# Side-chain changes in a minibinder for an archaeal RNA-binding protein

The target is an RNA-binding protein from Euryarchaeota, or possibly one domain of it. Its binding site combines an exposed strand edge with neighbouring helices and loops.

Target sequence: MHIRSRHHIRSNNVKKILKELEKIFGTSDIDAKFKGKRFELLKTGPYDIILVDGEPLLFMPDGEPFLTVKGALSIKPERRVVVVDAGATRFVVNGADVMRPGIVQADPDIEAGNLVIVVEELHKKALAIGRALVPGDDMMGRSGKVVKSVHYVGDALWKII

Starting binder, 86 residues: MSEEERLIEALDRALRERGLVILFIKSEPISDGRYRFYIEVRSENDGGADLLYTFEADLSASEEDVREVAERVEEAYERKARERRQ

The structures and binding effects described here come from computation, not experiment.

The binder's first strand pairs with the target's through backbone hydrogen bonds, from binder Leu23 to target Met99 and from binder Ile25 to target Asp97. The target also offers the nonpolar Phe91 and Pro101 and the charged Asp85, Arg90, Arg142 and Lys145. Below, target residues are always labelled as such, and all others belong to the binder. Each variant is built on the running best, initially the starting design.

## Thr39, Asp40 and Leu50

Model output for threonine in place of Ile39, aspartate in place of Glu40 and leucine in place of Asp50: impaired binding. On the second strand, Asp40 keeps its contact with target Phe91 and adds a salt bridge to target Arg90. Leu50 removes a loop charge near the similarly charged target Asp85. Both look helpful, so the contacts do not explain the loss. Position 39 only grazes target Phe91, and replacing its isoleucine may instead disturb the binder's fold.

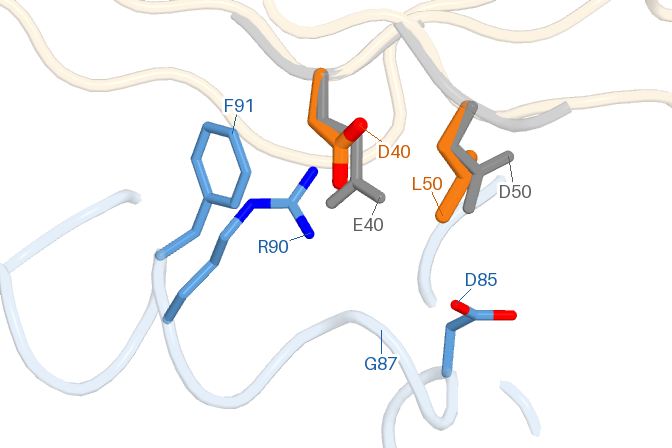
Aspartate in place of Glu40 and leucine in place of Asp50 near target Asp85, Arg90 and Phe91, with old side chains gray, new ones orange and target residues blue. These views use one predicted model apiece and draw its polar contacts as dashes; some don't hold up in repeat predictions, and the text doesn't count them.

## Tyr25, Gln39 and Ser44

What tyrosine in place of Ile25, glutamine in place of Ile39 and serine in place of Glu44 do to predicted binding is weaken it. Tyr25 preserves the strand pairing and hydrogen-bonds to target Lys145. In the loop, Ser44 trades a salt bridge with target Arg142 for a hydrogen bond. That lost charge pair may be responsible, as may replacing Ile39.

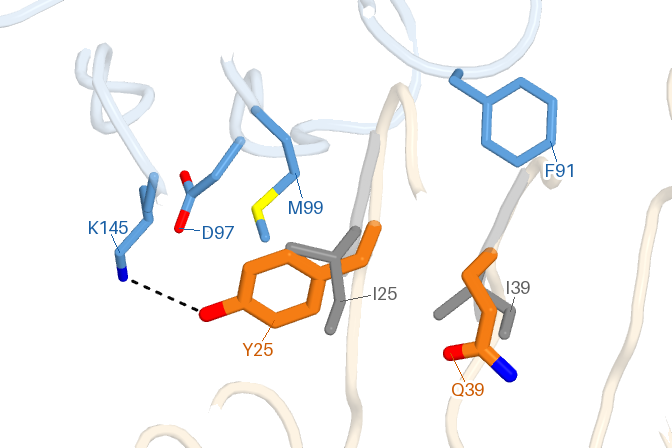
Tyrosine in place of Ile25 and glutamine in place of Ile39, with target Phe91, Asp97, Met99 and Lys145.

## Ile21, Val22 and Asn50

Isoleucine in place of Val21, valine in place of Ile22 and asparagine in place of Asp50 are expected to weaken the complex. Positions 21 and 22 still rest against target Pro101 and Met99, respectively, while Asn50 only brushes target Asp85. The shorter Val22 may fill its space less well, but no change is isolated.

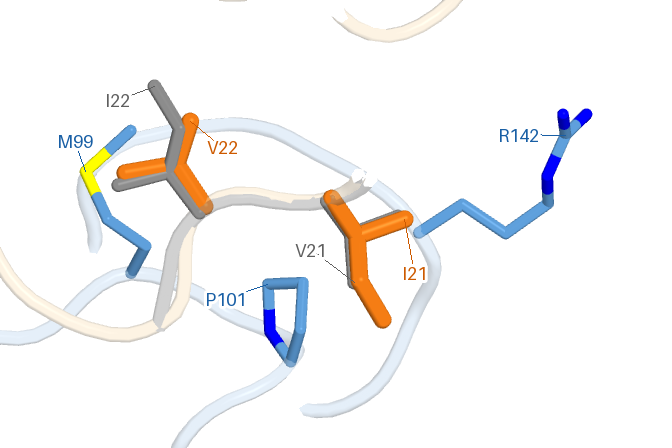
Isoleucine in place of Val21 and valine in place of Ile22, with target Met99, Pro101 and Arg142.

## Leu40

The model suggests that leucine in place of Glu40 leaves affinity about where it was. Both side chains lie against target Phe91, so this contact apparently needs no charge. The starting design remains the running best.

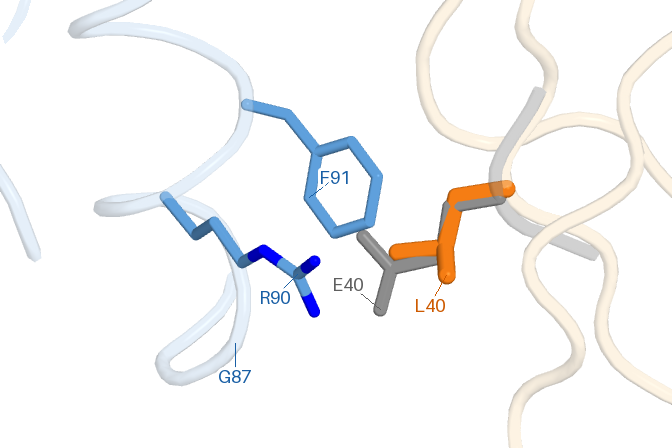
Leucine in place of Glu40, with target Gly87, Arg90 and Phe91.

## Phe22

With phenylalanine in place of Ile22, the binder is predicted to bind far less tightly. The ring still meets target Met99, but Ile25 loses its contact with that methionine. A bulky, rigid side chain probably crowds the packing beside the paired strands.

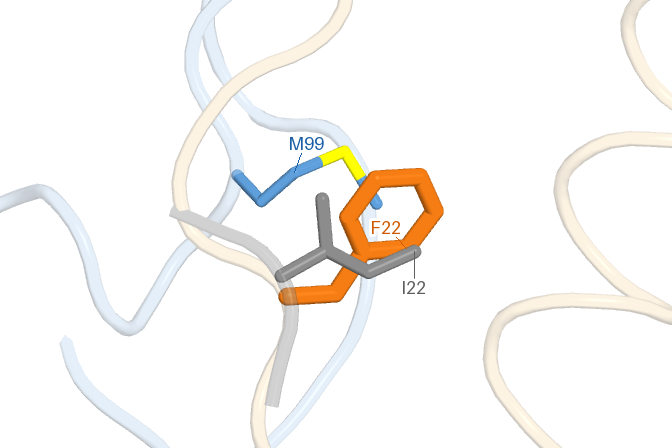
Phenylalanine in place of Ile22, beside target Met99.

## Leu21, Lys25 and Trp40

Against the running best, leucine in place of Val21, lysine in place of Ile25 and tryptophan in place of Glu40 give an essentially flat computed outcome. Leu21 reaches target Arg142 as well as target Pro101, and Trp40 stays against target Phe91. Lys25 forms a salt bridge with target Asp97 but approaches the positive target Lys145, so attraction and repulsion may cancel.

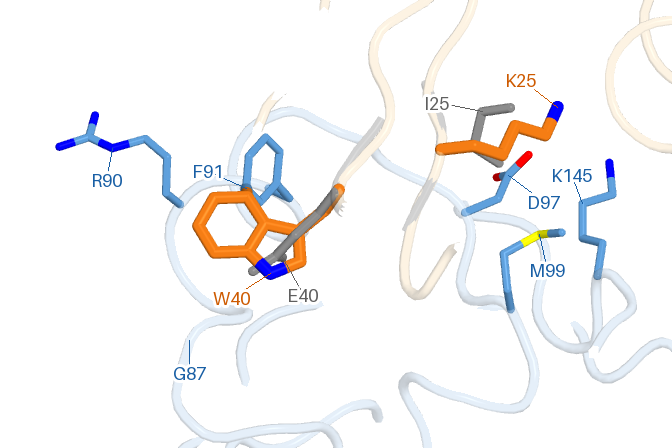
Lysine in place of Ile25 and tryptophan in place of Glu40, with target Phe91, Asp97, Met99 and Lys145.

## Ile23, Leu24 and Tyr40

Model output for isoleucine in place of Leu23, leucine in place of Phe24 and tyrosine in place of Glu40: roughly unaltered binding. Ile23 keeps its backbone bond but loses contact with target Asp85 and Gly102. Leu24 covers less of the patch around target Ala88, Phe91 and Val98 than the ring did. Tyr40 adds a hydrogen bond to the backbone of target Gly87, which may compensate, or the lost contacts may matter little.

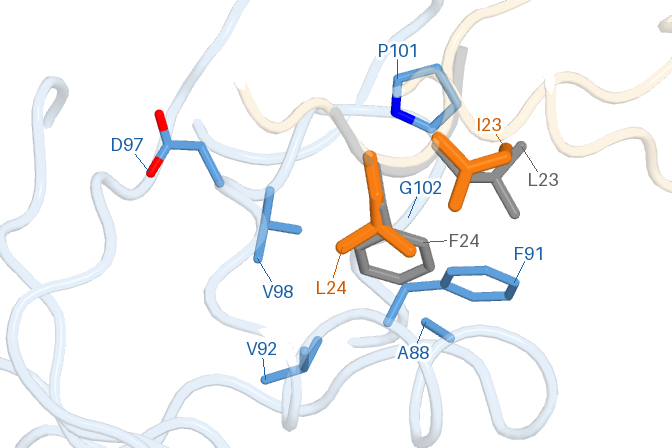
Leucine in place of Phe24 and isoleucine in place of Leu23, with target Ala88, Phe91, Val98 and Pro101.

## Leu24, Arg44 and Ser50

What leucine in place of Phe24, arginine in place of Glu44 and serine in place of Asp50 do to modelled binding is weaken it. Arg44 puts a positive charge beside target Arg142, where glutamate made a salt bridge, and Ser50 makes no lasting contact. Since Leu24 was tolerated in the previous variant, the charge reversal is the likelier cause.

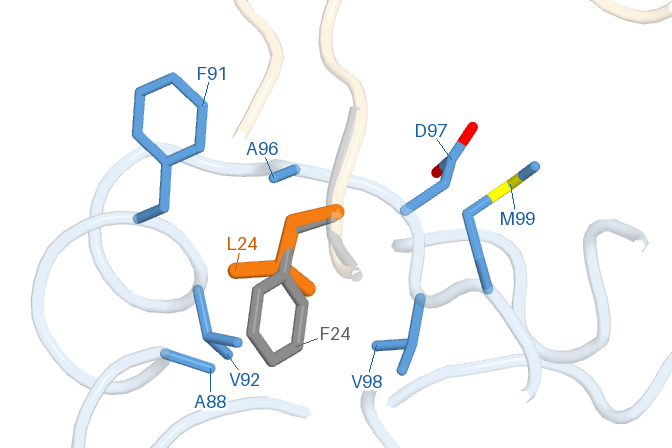
Leucine in place of Phe24, with target Ala88, Phe91, Val92 and Val98.

## Ala39, Leu42 and Asp52

Alanine in place of Ile39, leucine in place of Arg42 and aspartate in place of Leu52 are expected to weaken the complex greatly. The binder cannot be placed reliably, so only the old contacts can guide us. Arg42, on the second strand, made a salt bridge with target Asp85 that leucine cannot form. Leu52, on the third, lay against target Arg90 and Phe91. Any of the three changes could contribute.

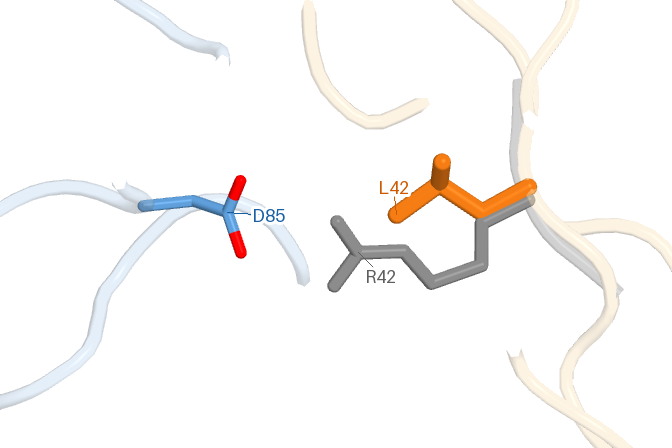
Leucine in place of Arg42 near target Asp85, with the variant overlaid on the earlier design's pose.

## Gly16, Leu24 and Glu38

The model suggests that glycine in place of Arg16, leucine in place of Phe24 and glutamate in place of Tyr38 leave affinity much as it was. In the first helix, Gly16 gives up side-chain packing but removes a positive charge near target Arg142 and bonds to it through the backbone. Position 38 stays peripheral, and Leu24 still meets target Ala88 and Phe91. The ring at 24 again seems dispensable.

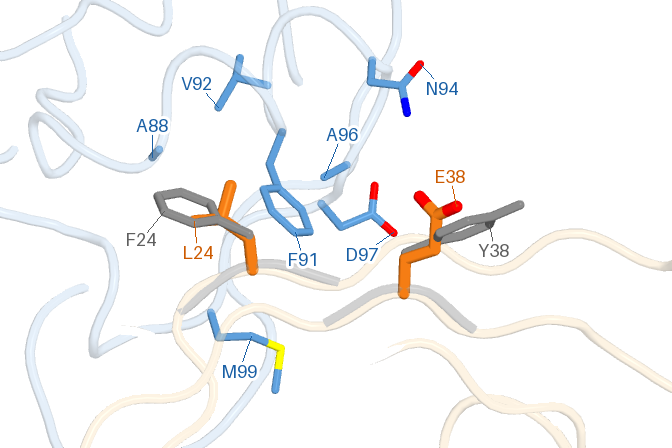
Leucine in place of Phe24 and glutamate in place of Tyr38, with target Ala88, Phe91, Asn94 and Ala96.

## Lys52

With lysine in place of Leu52, the binder is predicted to bind about as tightly as the running best. Contact with target Arg90 disappears, while contact with target Phe91 persists, presumably through lysine's hydrocarbon stem.

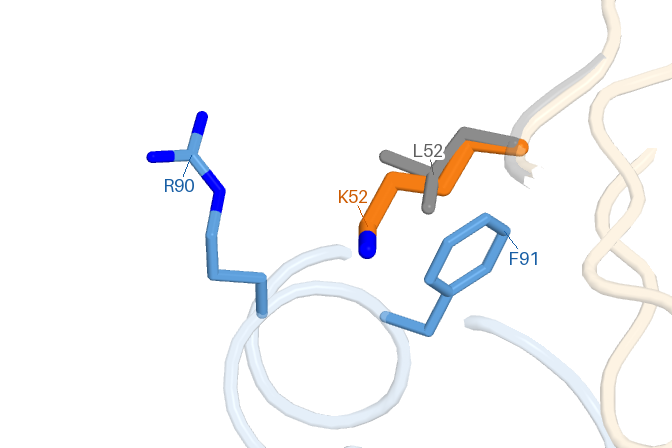
Lysine in place of Leu52, with target Arg90 and Phe91.

## Val8, His26 and Tyr42

For valine in place of Ile8, histidine in place of Lys26 and tyrosine in place of Arg42, the computed outcome is strongly negative. No trustworthy arrangement of the complex emerges. Lys26 had hydrogen-bonded to the backbone of target Asn94, which the shorter histidine may not reach. Tyrosine lacks the charge to pair with target Asp85. This second large loss on replacing Arg42 implicates its salt bridge, without isolating it.

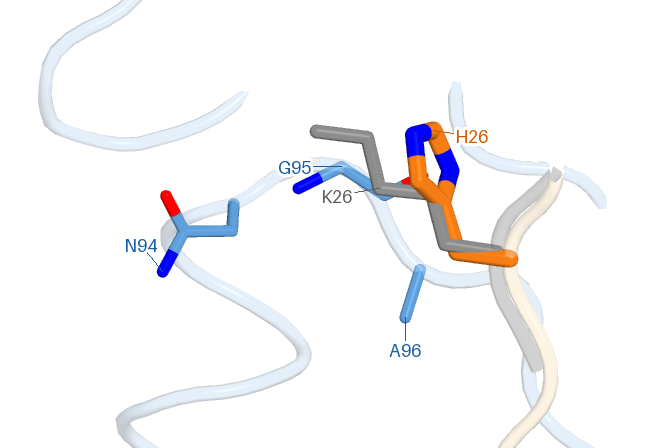
Histidine in place of Lys26 near target Asn94, Gly95 and Ala96, with the variant overlaid on the earlier design's pose.

## Val8

Model output for valine in place of Ile8 alone: essentially unaltered binding. This helix position only skims target Met99, and shortening it loses a faint contact with target Lys145. The previous loss therefore probably stems from position 26, position 42 or both.

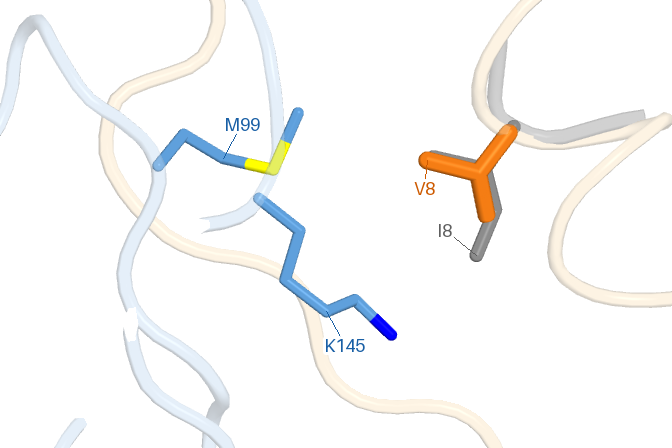
Valine in place of Ile8, with target Met99 and Lys145.

## Pro52

What proline in place of Leu52 does to predicted binding is strengthen it. Proline keeps the contact with target Phe91 and drops that with target Arg90. Lysine did the same without benefit, so the contacts do not explain the gain. Proline's ring may hold the backbone in a favorable shape. Pro52 is carried forward in the new running best.

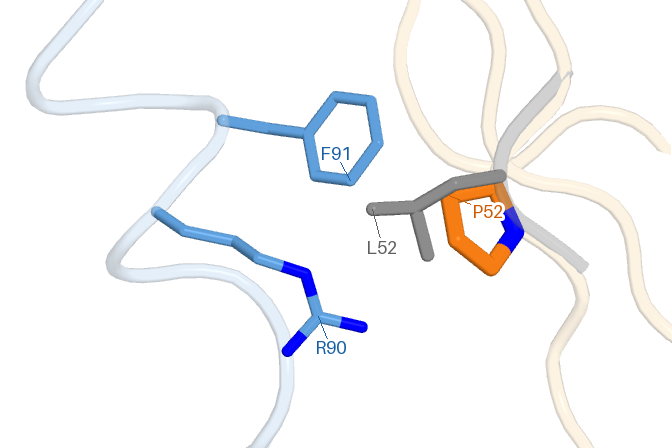
Proline in place of Leu52, with target Arg90 and Phe91.

## Met22, Met23 and Leu38

Methionine in place of Ile22, methionine in place of Leu23 and leucine in place of Tyr38 are expected to leave the complex about as stable. Both methionines keep their predecessors' contacts, and Leu38 settles against target Phe91. Flexibility may let methionine fit at 22 where phenylalanine fared poorly.

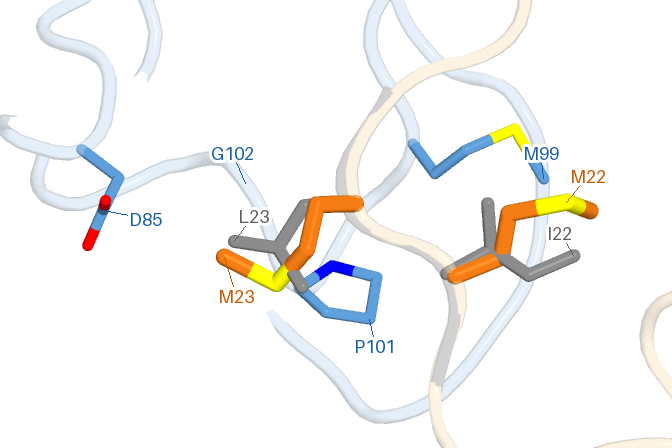
Methionine in place of both Leu23 and Ile22, with target Asp85, Met99, Pro101 and Gly102.

## Tyr23

The model suggests that tyrosine in place of Leu23 leaves affinity lower than before. The backbone bond to target Met99 survives, but positions 23 and 24 both lose contact with target Asp85, and Lys26 no longer rests against target Asn94. The large ring may shift the strand in a way that isoleucine and methionine do not.

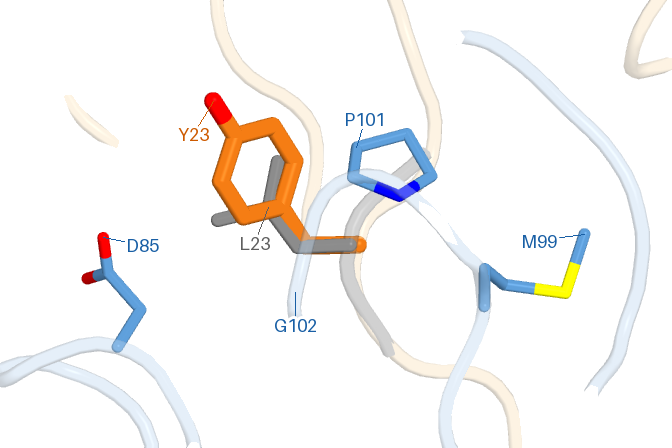
Tyrosine in place of Leu23, with target Asp85, Met99, Pro101 and Gly102.

## Asn50

With asparagine in place of Asp50, the binder is predicted to bind about as tightly as the running best. A hydrogen bond to target Asp85 replaces the like-charge pairing, yet brings no clear gain, perhaps because water screens this loop. The earlier loss with Asn50 thus more likely arose at position 21 or 22.

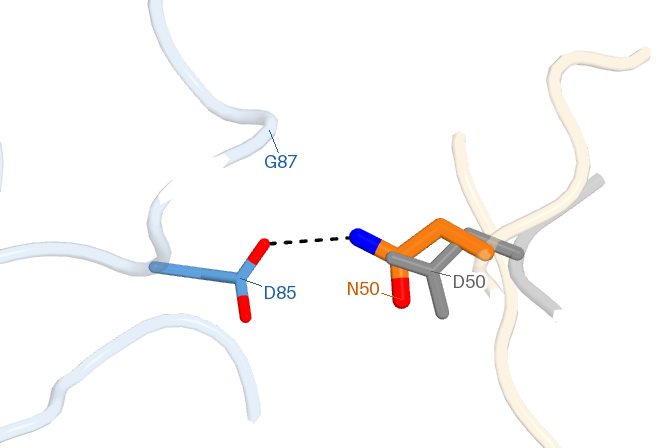
Asparagine in place of Asp50, with target Asp85 and Gly87.

## Leu21, Ala24 and Val84

For leucine in place of Val21, alanine in place of Phe24 and valine in place of Arg84, the computed outcome is positive for binding. Leu21 adds contact with target Arg142, while Ala24 retains only target Phe91 from the ring's broad patch. Elsewhere, Asp12 now meets target Met99, and Leu23 and Glu40 meet target Gly87, suggesting that a smaller residue at 24 lets the binder sit closer. Position 84, in the second helix, has no lasting target contact before or after. No change can take sole credit, and all three are carried forward.

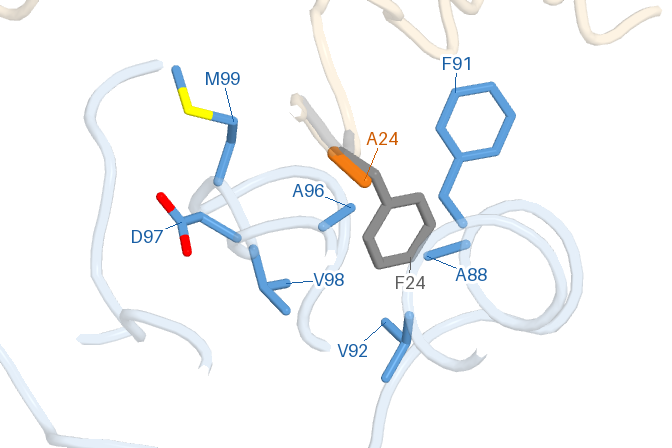
Alanine in place of Phe24, with target Ala88, Phe91, Val92 and Val98.

## The resulting design and what the target wants

The best design overall carries Leu21, Ala24, Pro52 and Val84. It is predicted to bind better than the starting design, with a confidently modelled interface.

Final sequence: MSEEERLIEALDRALRERGLLILAIKSEPISDGRYRFYIEVRSENDGGADLPYTFEADLSASEEDVREVAERVEEAYERKAREVRQ

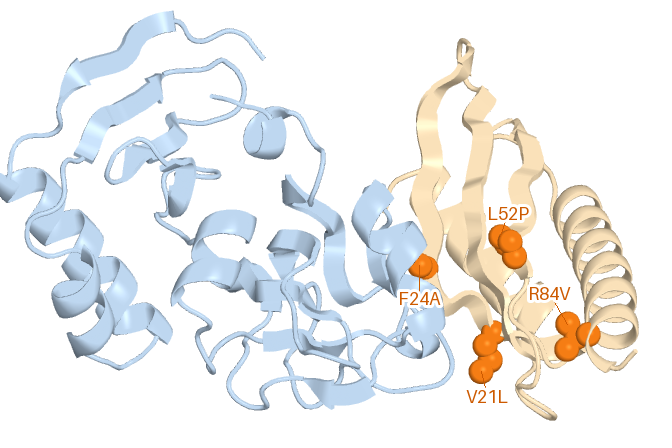
The whole final complex, with the target pale blue, the binder pale orange and side chains that differ from the start as orange spheres.

The predictions favor a binder whose positions 23 and 25 pair through the backbone with target Met99 and Asp97. Positions 21 to 23 suit aliphatic side chains against target Met99 and Pro101, as in Leu21, Ile22 and Leu23. Aromatic rings at 22 or 23 are best avoided. Around target Phe91, the predictions favor proline at 52 and accept a residue as small as alanine at 24, while position 40 tolerates glutamate, leucine or an aromatic ring.

At the edges, they favor keeping the positive Arg42 opposite target Asp85, the negative Glu44 opposite target Arg142, and the long Lys26 beside target Asn94, along with Ile39. Every variant replacing one of these fared worse, though always with other changes present. An added salt bridge or hydrogen bond is no guarantee of better predicted binding at this site.